# Side-chain chemistry of a minibinder against a Sulfuricurvum DUF3240 protein

The site on this DUF3240 family protein from Sulfuricurvum sp. poses a problem of mixed chemistry. One helix exposes nonpolar side chains, another carries several acids, and a strand presents an arginine, so a binder faces oily surface and both signs of charge. All structures and binding effects described here are computed, and none is measured.

Target sequence: MTQERQLITIIVTPNIEETIVDWLLEKPGVDRFVSYQVKSYNKDHSGYSPLERVTGWKRKTALRVLFPSEQMPEVIRELKLNFANSGIYYRVTPFLDDGII

Starting minibinder: SKLKKQIEQTKIIINTLEKILGVLLDEHDELKSSGKGSKEEIEEVEAQIAAVTKILLKLQDQLDELYFQYRKQKMEERKENHQ

Predicted complex (target, then binder):
Amino acid sequence: MTQERQLITIIVTPNIEETIVDWLLEKPGVDRFVSYQVKSYNKDHSGYSPLERVTGWKRKTALRVLFPSEQMPEVIRELKLNFANSGIYYRVTPFLDDGII
Amino acid sequence: SKLKKQIEQTKIIINTLEKILGVLLDEHDELKSSGKGSKEEIEEVEAQIAAVTKILLKLQDQLDELYFQYRKQKMEERKENHQ
């Protein structure tokens, strides 16, 4: 049995987080997702703010959302269309199981 | 809303302190590269950089909390509108 769901991780800057969250909340079939703060380390420091030059990392948010595997191509297409040129990084990983006890 | 105003005010303060930190970093670079900076001058600028950095990190944490409260408020408003 192949996996029926996939996990997409979306890493965004804080300035577009609100818009991504609004998009996810309006998307049918998304009952829950989580977000958490991350430190993004780049070898290329061009465009770092003064604070980032001191700390060595960019403050970003990771969003983790489950989708049925068959929906993921359309999710990615919508992400690219709605948020083109936003500097978003994403990755998709397989997911075995979830539940609420 | 009150939360939106607090968010914008916090962002303005952060932007101002980011500019101040940029000036301090430029001053630090000049003192070090010129060879003309005294030990005391360099140490004073480094202390100022550390102090402003600490303040900026606290403000960023505060901004994150304000965004969390704002998103929570928006989620509750959506649930009420669907009832």

The binder meets the site with two helices. Target residues are always labelled as such; all others are the binder's. Each candidate is built on, and compared with, the best design so far, called the working design.

## 1. Positions 53 and 71

Thr53→Ala and Arg71→Tyr, both in helix 2, leave predicted binding about level, and neither is kept. Ala53 only grazes target Val54, where threonine packed. Tyr71 trades a salt bridge with target Glu17 for a hydrogen bond and reaches target Phe33. Gains and losses may cancel.

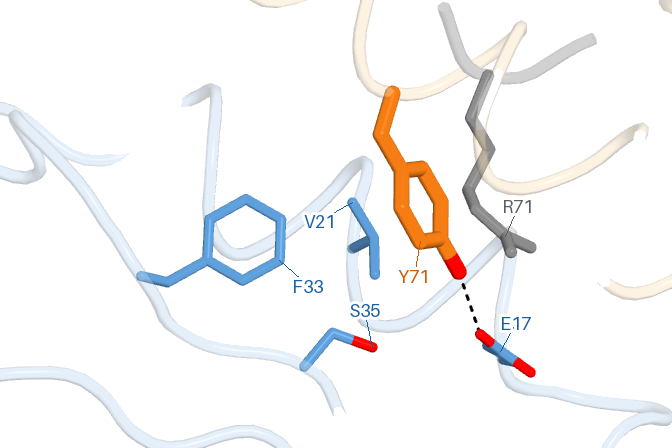
Arg71→Tyr beside target Glu17, Val21, Phe33 and Ser35, with the old side chain gray, the new one orange and target residues blue. Here and below, any dashes link polar atoms that lie close in one sampled model; a bond that most other predictions lack is treated as absent in the text.

## 2. Positions 49 and 56

Ile49→Val and Leu56→Tyr, in helix 2, are predicted to impair binding severely. Ile49 only brushed target Val54, while Leu56 packed against target Leu51. Tyrosine may be too bulky there, but no reliable pose emerges to show it.

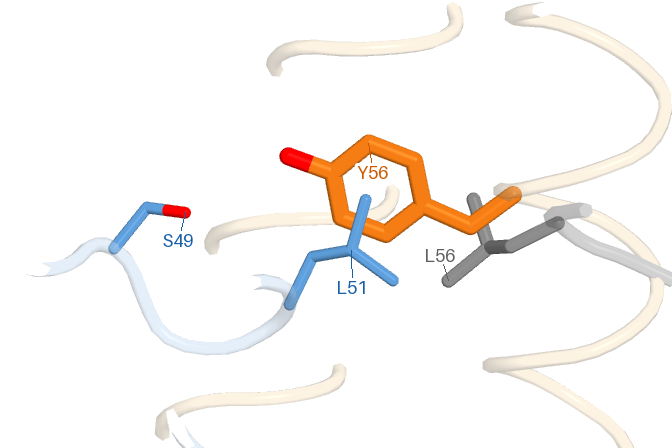
Leu56→Tyr beside target Ser49 and Leu51.

## 3. Positions 18, 21 and 25

With Glu18→Arg, Leu21→Ala and Leu25→Tyr in helix 1, the candidate comes out far behind in the prediction. Glu18 hydrogen-bonded to target Ser49 and the target Leu51 backbone, and both leucines covered target Pro50 and Val54. Disturbing all three plausibly dismantles this patch, though the model cannot place the binder with confidence.

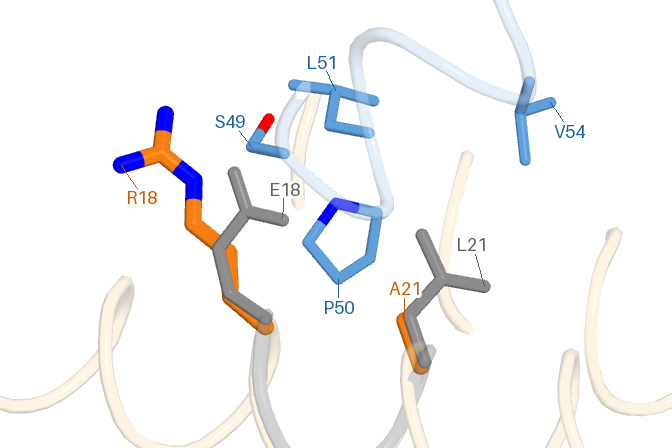
Glu18→Arg and Leu21→Ala, laid onto the earlier pose, beside target Ser49, Pro50, Leu51 and Val54.

## 4. Positions 46, 67 and 71

Glu46→Asp, Tyr67→Phe and Arg71→Tyr, all in helix 2, make the modelled interaction stronger and enter the working design. Position 46 still has no steady contact. Unlike its predecessor, Phe67 packs against target Pro14, Glu17 and Glu18, while Tyr71 again reaches target Phe33. Lys4 and Lys11 gain salt bridges to target Asp22 and Glu18, respectively. Broader coverage of the acidic helix may explain the gain, although no swap is isolated.

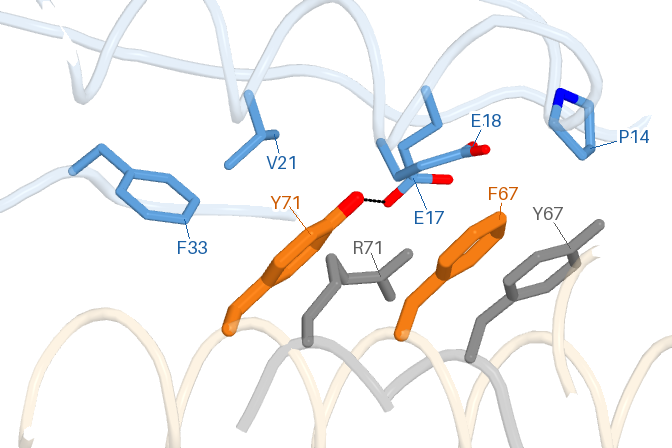
Arg71→Tyr and Tyr67→Phe beside target Pro14, Glu17, Glu18, Val21 and Phe33.

## 5. Positions 25, 71 and 74

Under Leu25→Glu, Tyr71→Arg and Lys74→Gln, the modelled interaction gets much weaker. Glu25 pairs with target Arg53 but leaves target Val54. Arg71 pairs with target Asp22 but leaves target Phe33, and Gln74 gives up packing on target Leu25. The new salt bridges apparently cannot offset the lost packing and the lost bridges from Lys4 and Lys11.

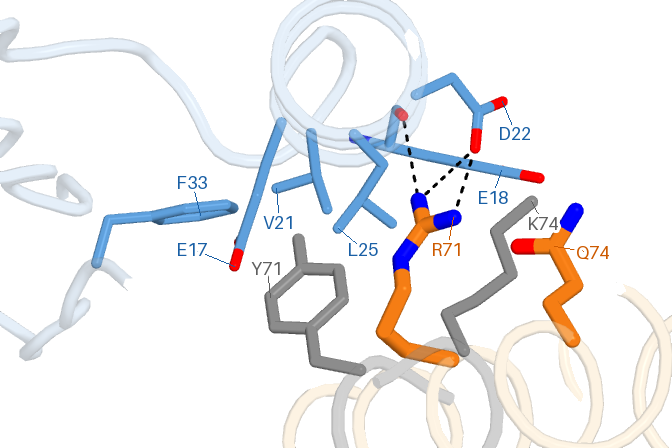
Tyr71→Arg and Lys74→Gln beside target Glu17, Glu18, Val21, Asp22, Leu25 and Phe33.

## 6. Positions 32, 58 and 64

Lys32→Ile, Lys58→Ala and Asp64→Glu make little predicted difference and are not adopted. The first two positions have no steady target contact either way. Glu64 retains the salt bridge to target Arg59, shedding both a hydrogen bond to target Gln37 and a close approach to the like-charged target Glu17, possibly an even exchange.

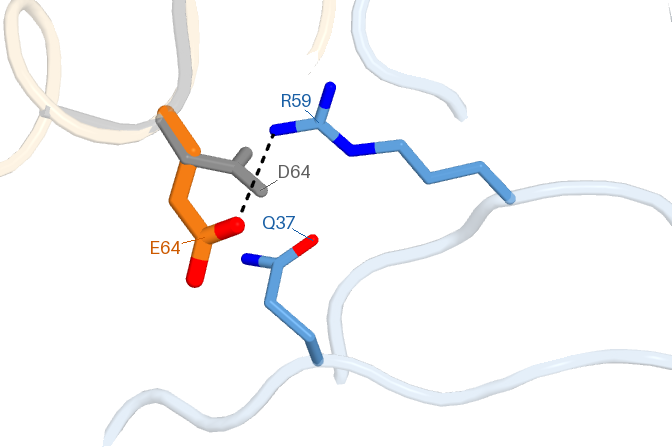
Asp64→Glu beside target Gln37 and Arg59.

## 7. Positions 11, 25 and 53

Lys11→Val, Leu25→Val and Thr53→Val put the candidate far behind in the prediction. Val11 loses lysine's salt bridge to target Glu18 and hydrogen bond to the target Asn15 backbone. The shorter Val25 leaves target Pro50 and scarcely reaches target Val54. These losses seem to outweigh Val53's added packing against target Leu51.

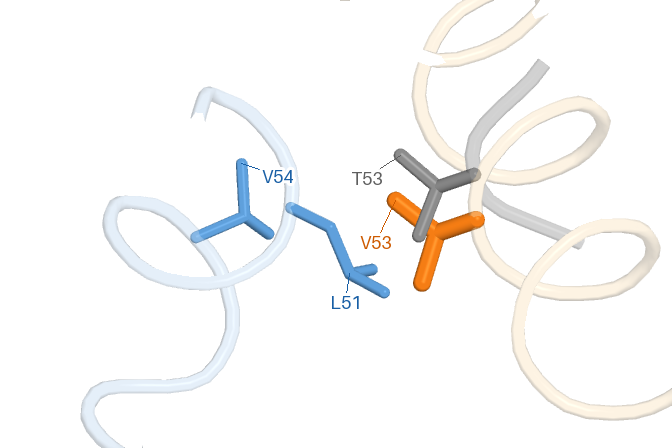
Thr53→Val beside target Leu51 and Val54.

## 8. Positions 67 and 78

Phe67→Lys and Arg78→His, in helix 2, are predicted to improve binding, and both are carried forward. Where phenylalanine only packed, Lys67 forms salt bridges with target Glu17 and Glu18 and hydrogen-bonds to the target Pro14 backbone. His78 keeps a backbone hydrogen bond to target Leu25 but loses arginine's other contacts. Charge matching at 67 is the likelier explanation, though it is not tested alone.

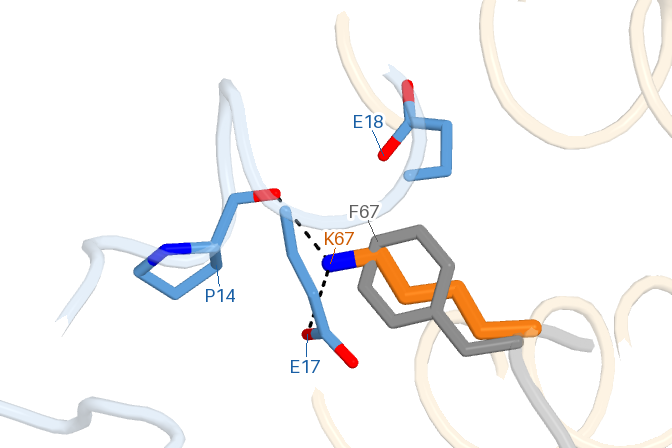
Phe67→Lys beside target Pro14, Glu17 and Glu18.

## 9. Positions 18, 25 and 56

Predicted binding falls sharply with Glu18→Asp, Leu25→Gly and Leu56→Phe. The original residues all touched the target's nonpolar helix. Glycine removes a side chain and tends to destabilize helices, and phenylalanine may crowd target Leu51, but without a dependable pose these remain conjectures.

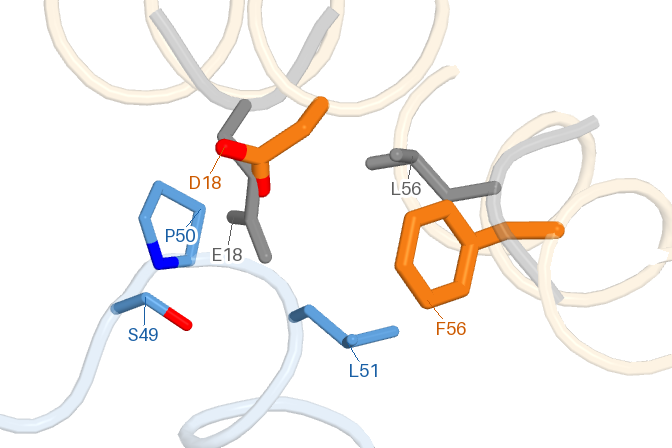
Glu18→Asp and Leu56→Phe beside target Ser49, Pro50 and Leu51.

## 10. Positions 7, 56 and 61

The swaps Ile7→Val, Leu56→Gln and Asp61→Glu are predicted to impair binding. Position 7 stays marginal. Gln56 still packs against target Leu51, but offers a polar amide to a nonpolar partner. Glu61 loses the salt bridge to target Arg59, suggesting that the acid's length matters as well as its charge.

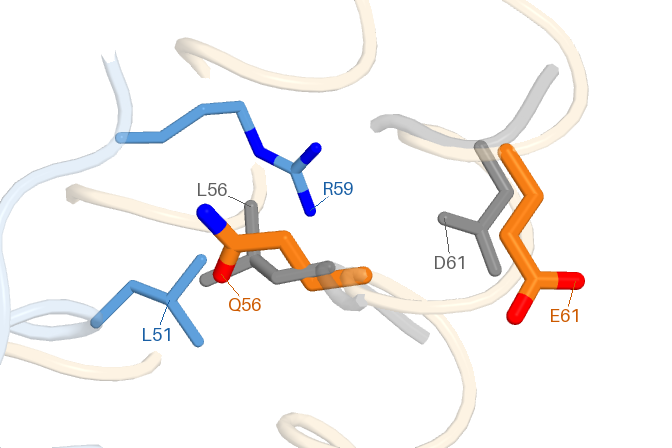
Leu56→Gln and Asp61→Glu beside target Leu51 and Arg59.

## 11. Positions 18 and 25

Glu18→Asp with Leu25→Pro leaves the modelled interaction much weaker. Asp18 keeps the backbone hydrogen bond to target Leu51, but loses the one to target Ser49 and packs on target Pro50 instead of Leu51. Pro25 loses leucine's packing on target Pro50, Arg53 and Val54, and may also distort helix 1.

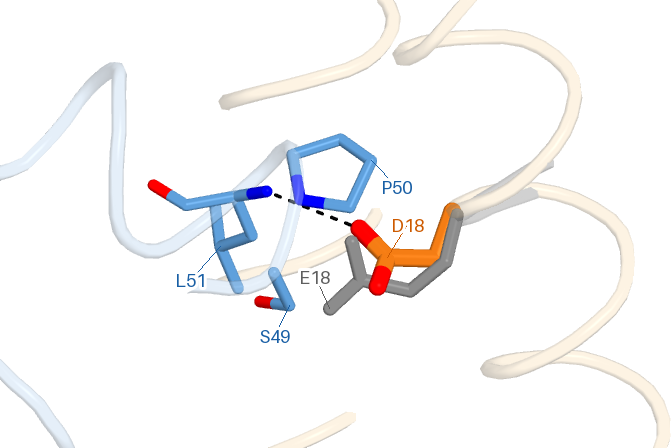
Glu18→Asp beside target Ser49, Pro50 and Leu51.

## 12. Positions 11 and 22

The candidate with Lys11→Leu and Gly22→Ala, both in helix 1, comes out far behind in the prediction. Ala22 packs against target Pro50, which glycine only skimmed, while Leu11 loses the links to target Asn15 and Glu18. As with valine, the missing amine is a plausible cause, though alanine could also hinder a close approach.

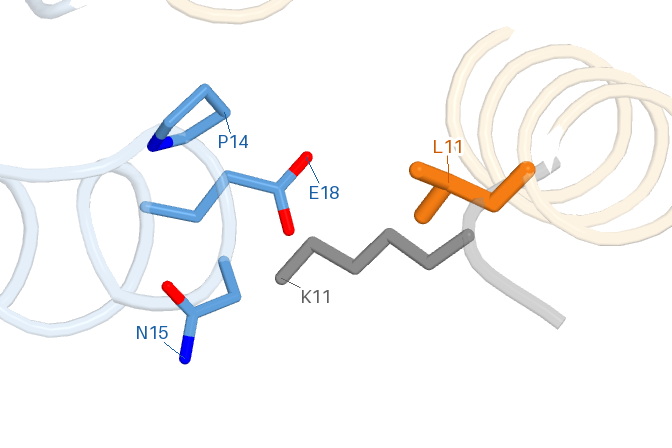
Lys11→Leu beside target Pro14, Asn15 and Glu18.

## 13. Positions 28, 60 and 64

His28→Lys, Gln60→Tyr and Asp64→Thr come out ahead in the prediction and join the working design. Position 28 makes no steady contact. Glutamine packed only on target Arg59, whereas Tyr60 also spans target Pro14 and Leu51. Thr64 rests on target Gln37, giving up a salt bridge to target Arg59 but removing a negative charge near target Glu17. Wider packing and less repulsion may both help, even though Glu18 loses its hydrogen bond to target Ser49.

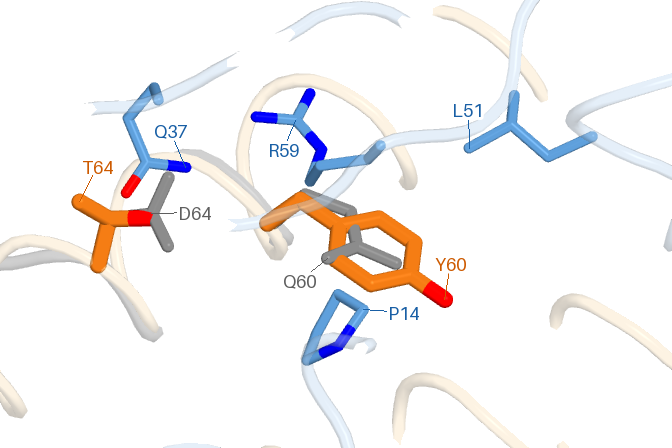
Gln60→Tyr and Asp64→Thr beside target Pro14, Gln37, Leu51 and Arg59.

## 14. Positions 18, 25 and 67

A large loss of predicted binding follows Glu18→Leu, Leu25→Thr and Lys67→Arg. Arg67 preserves lysine's contacts, so suspicion falls on helix 1. There, Leu18 cannot hydrogen-bond to the target Leu51 backbone, Thr25 merely grazes target Arg53 and Val54, and Lys11 slips away from target Asn15.

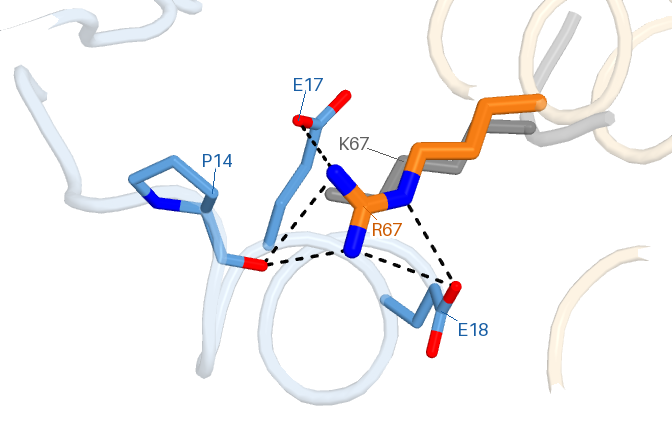
Lys67→Arg beside target Pro14, Glu17 and Glu18.

## 15. Positions 57 and 70

Leu57→Gln and Tyr70→Phe, in helix 2, are predicted to impair binding greatly. Gln57 hardly meets target Leu51, where leucine packed. Lacking a hydroxyl, Phe70 loses the hydrogen bond to target Asp22 and most of the contact with target Glu18. Each swap appears to mismatch the polarity of its surroundings.

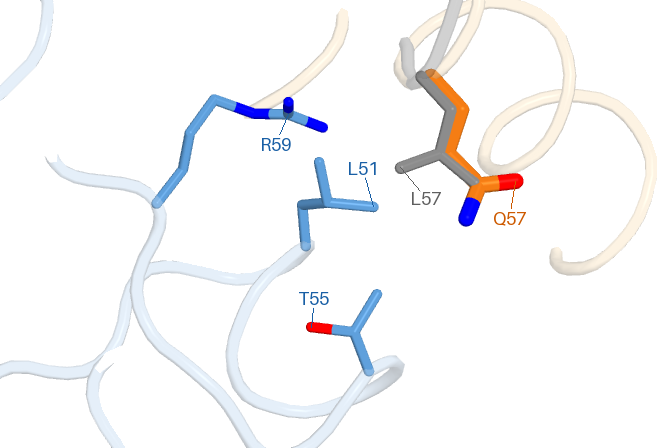
Leu57→Gln beside target Leu51, Thr55 and Arg59.

## 16. Positions 74 and 75

With Lys74→Glu and Met75→Ala, late in helix 2, the modelled interaction gets far weaker. The salt bridge from position 74 to target Asp22 becomes a like-charge encounter, and both positions lose their packing on target Leu25. Repulsion and lost coverage probably combine.

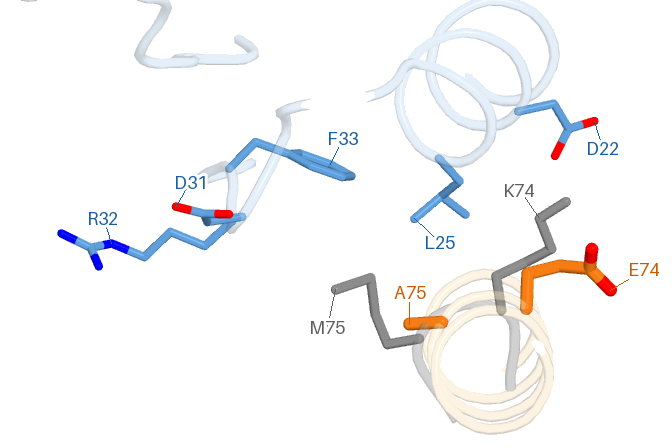
Met75→Ala and Lys74→Glu beside target Asp22, Leu25, Asp31, Arg32 and Phe33.

## The final design and what the site favors

Candidate 13 is the best overall, with a confidently modelled interface and predicted binding far stronger than at the start. It carries His28→Lys, Glu46→Asp, Gln60→Tyr, Asp64→Thr, Tyr67→Lys, Arg71→Tyr and Arg78→His.

Final sequence: SKLKKQIEQTKIIINTLEKILGVLLDEKDELKSSGKGSKEEIEEVDAQIAAVTKILLKLYDQLTELKFQYYKQKMEEHKENHQ

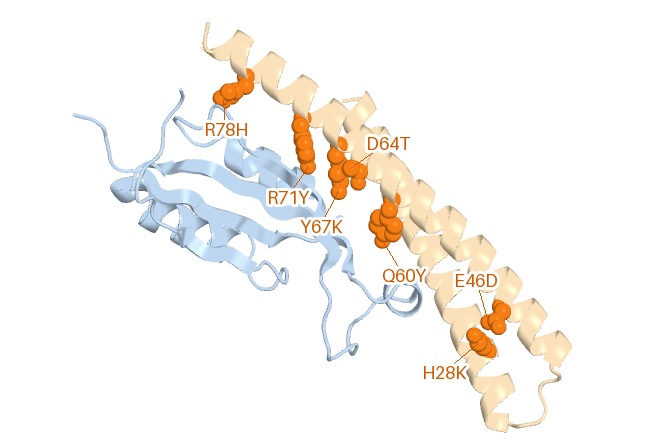
The final complex, with the target pale blue, the binder pale orange and side chains that differ from the start as orange spheres.

Because swaps always come in groups, preferences at single positions are inferences. Around target Pro50, Leu51 and Val54, the predictions favor leucines at binder positions 21, 25, 56 and 57, with Glu18 bonding to the target backbone. Toward the strand, they favor aromatic Tyr60, neutral Thr64 and the short acid Asp61 opposite target Arg59.

Around target Glu17, Glu18 and Asp22, they favor lysines at 11, 67 and 74, and tyrosines at 70 and 71 that both pack and hydrogen-bond. Met75 covers target Leu25.

The predictions argue against shortening or charging Leu25, putting aromatic rings at 56 or polar groups at 56 and 57, replacing Glu18, making position 11 nonpolar, and setting an acid opposite target Asp22.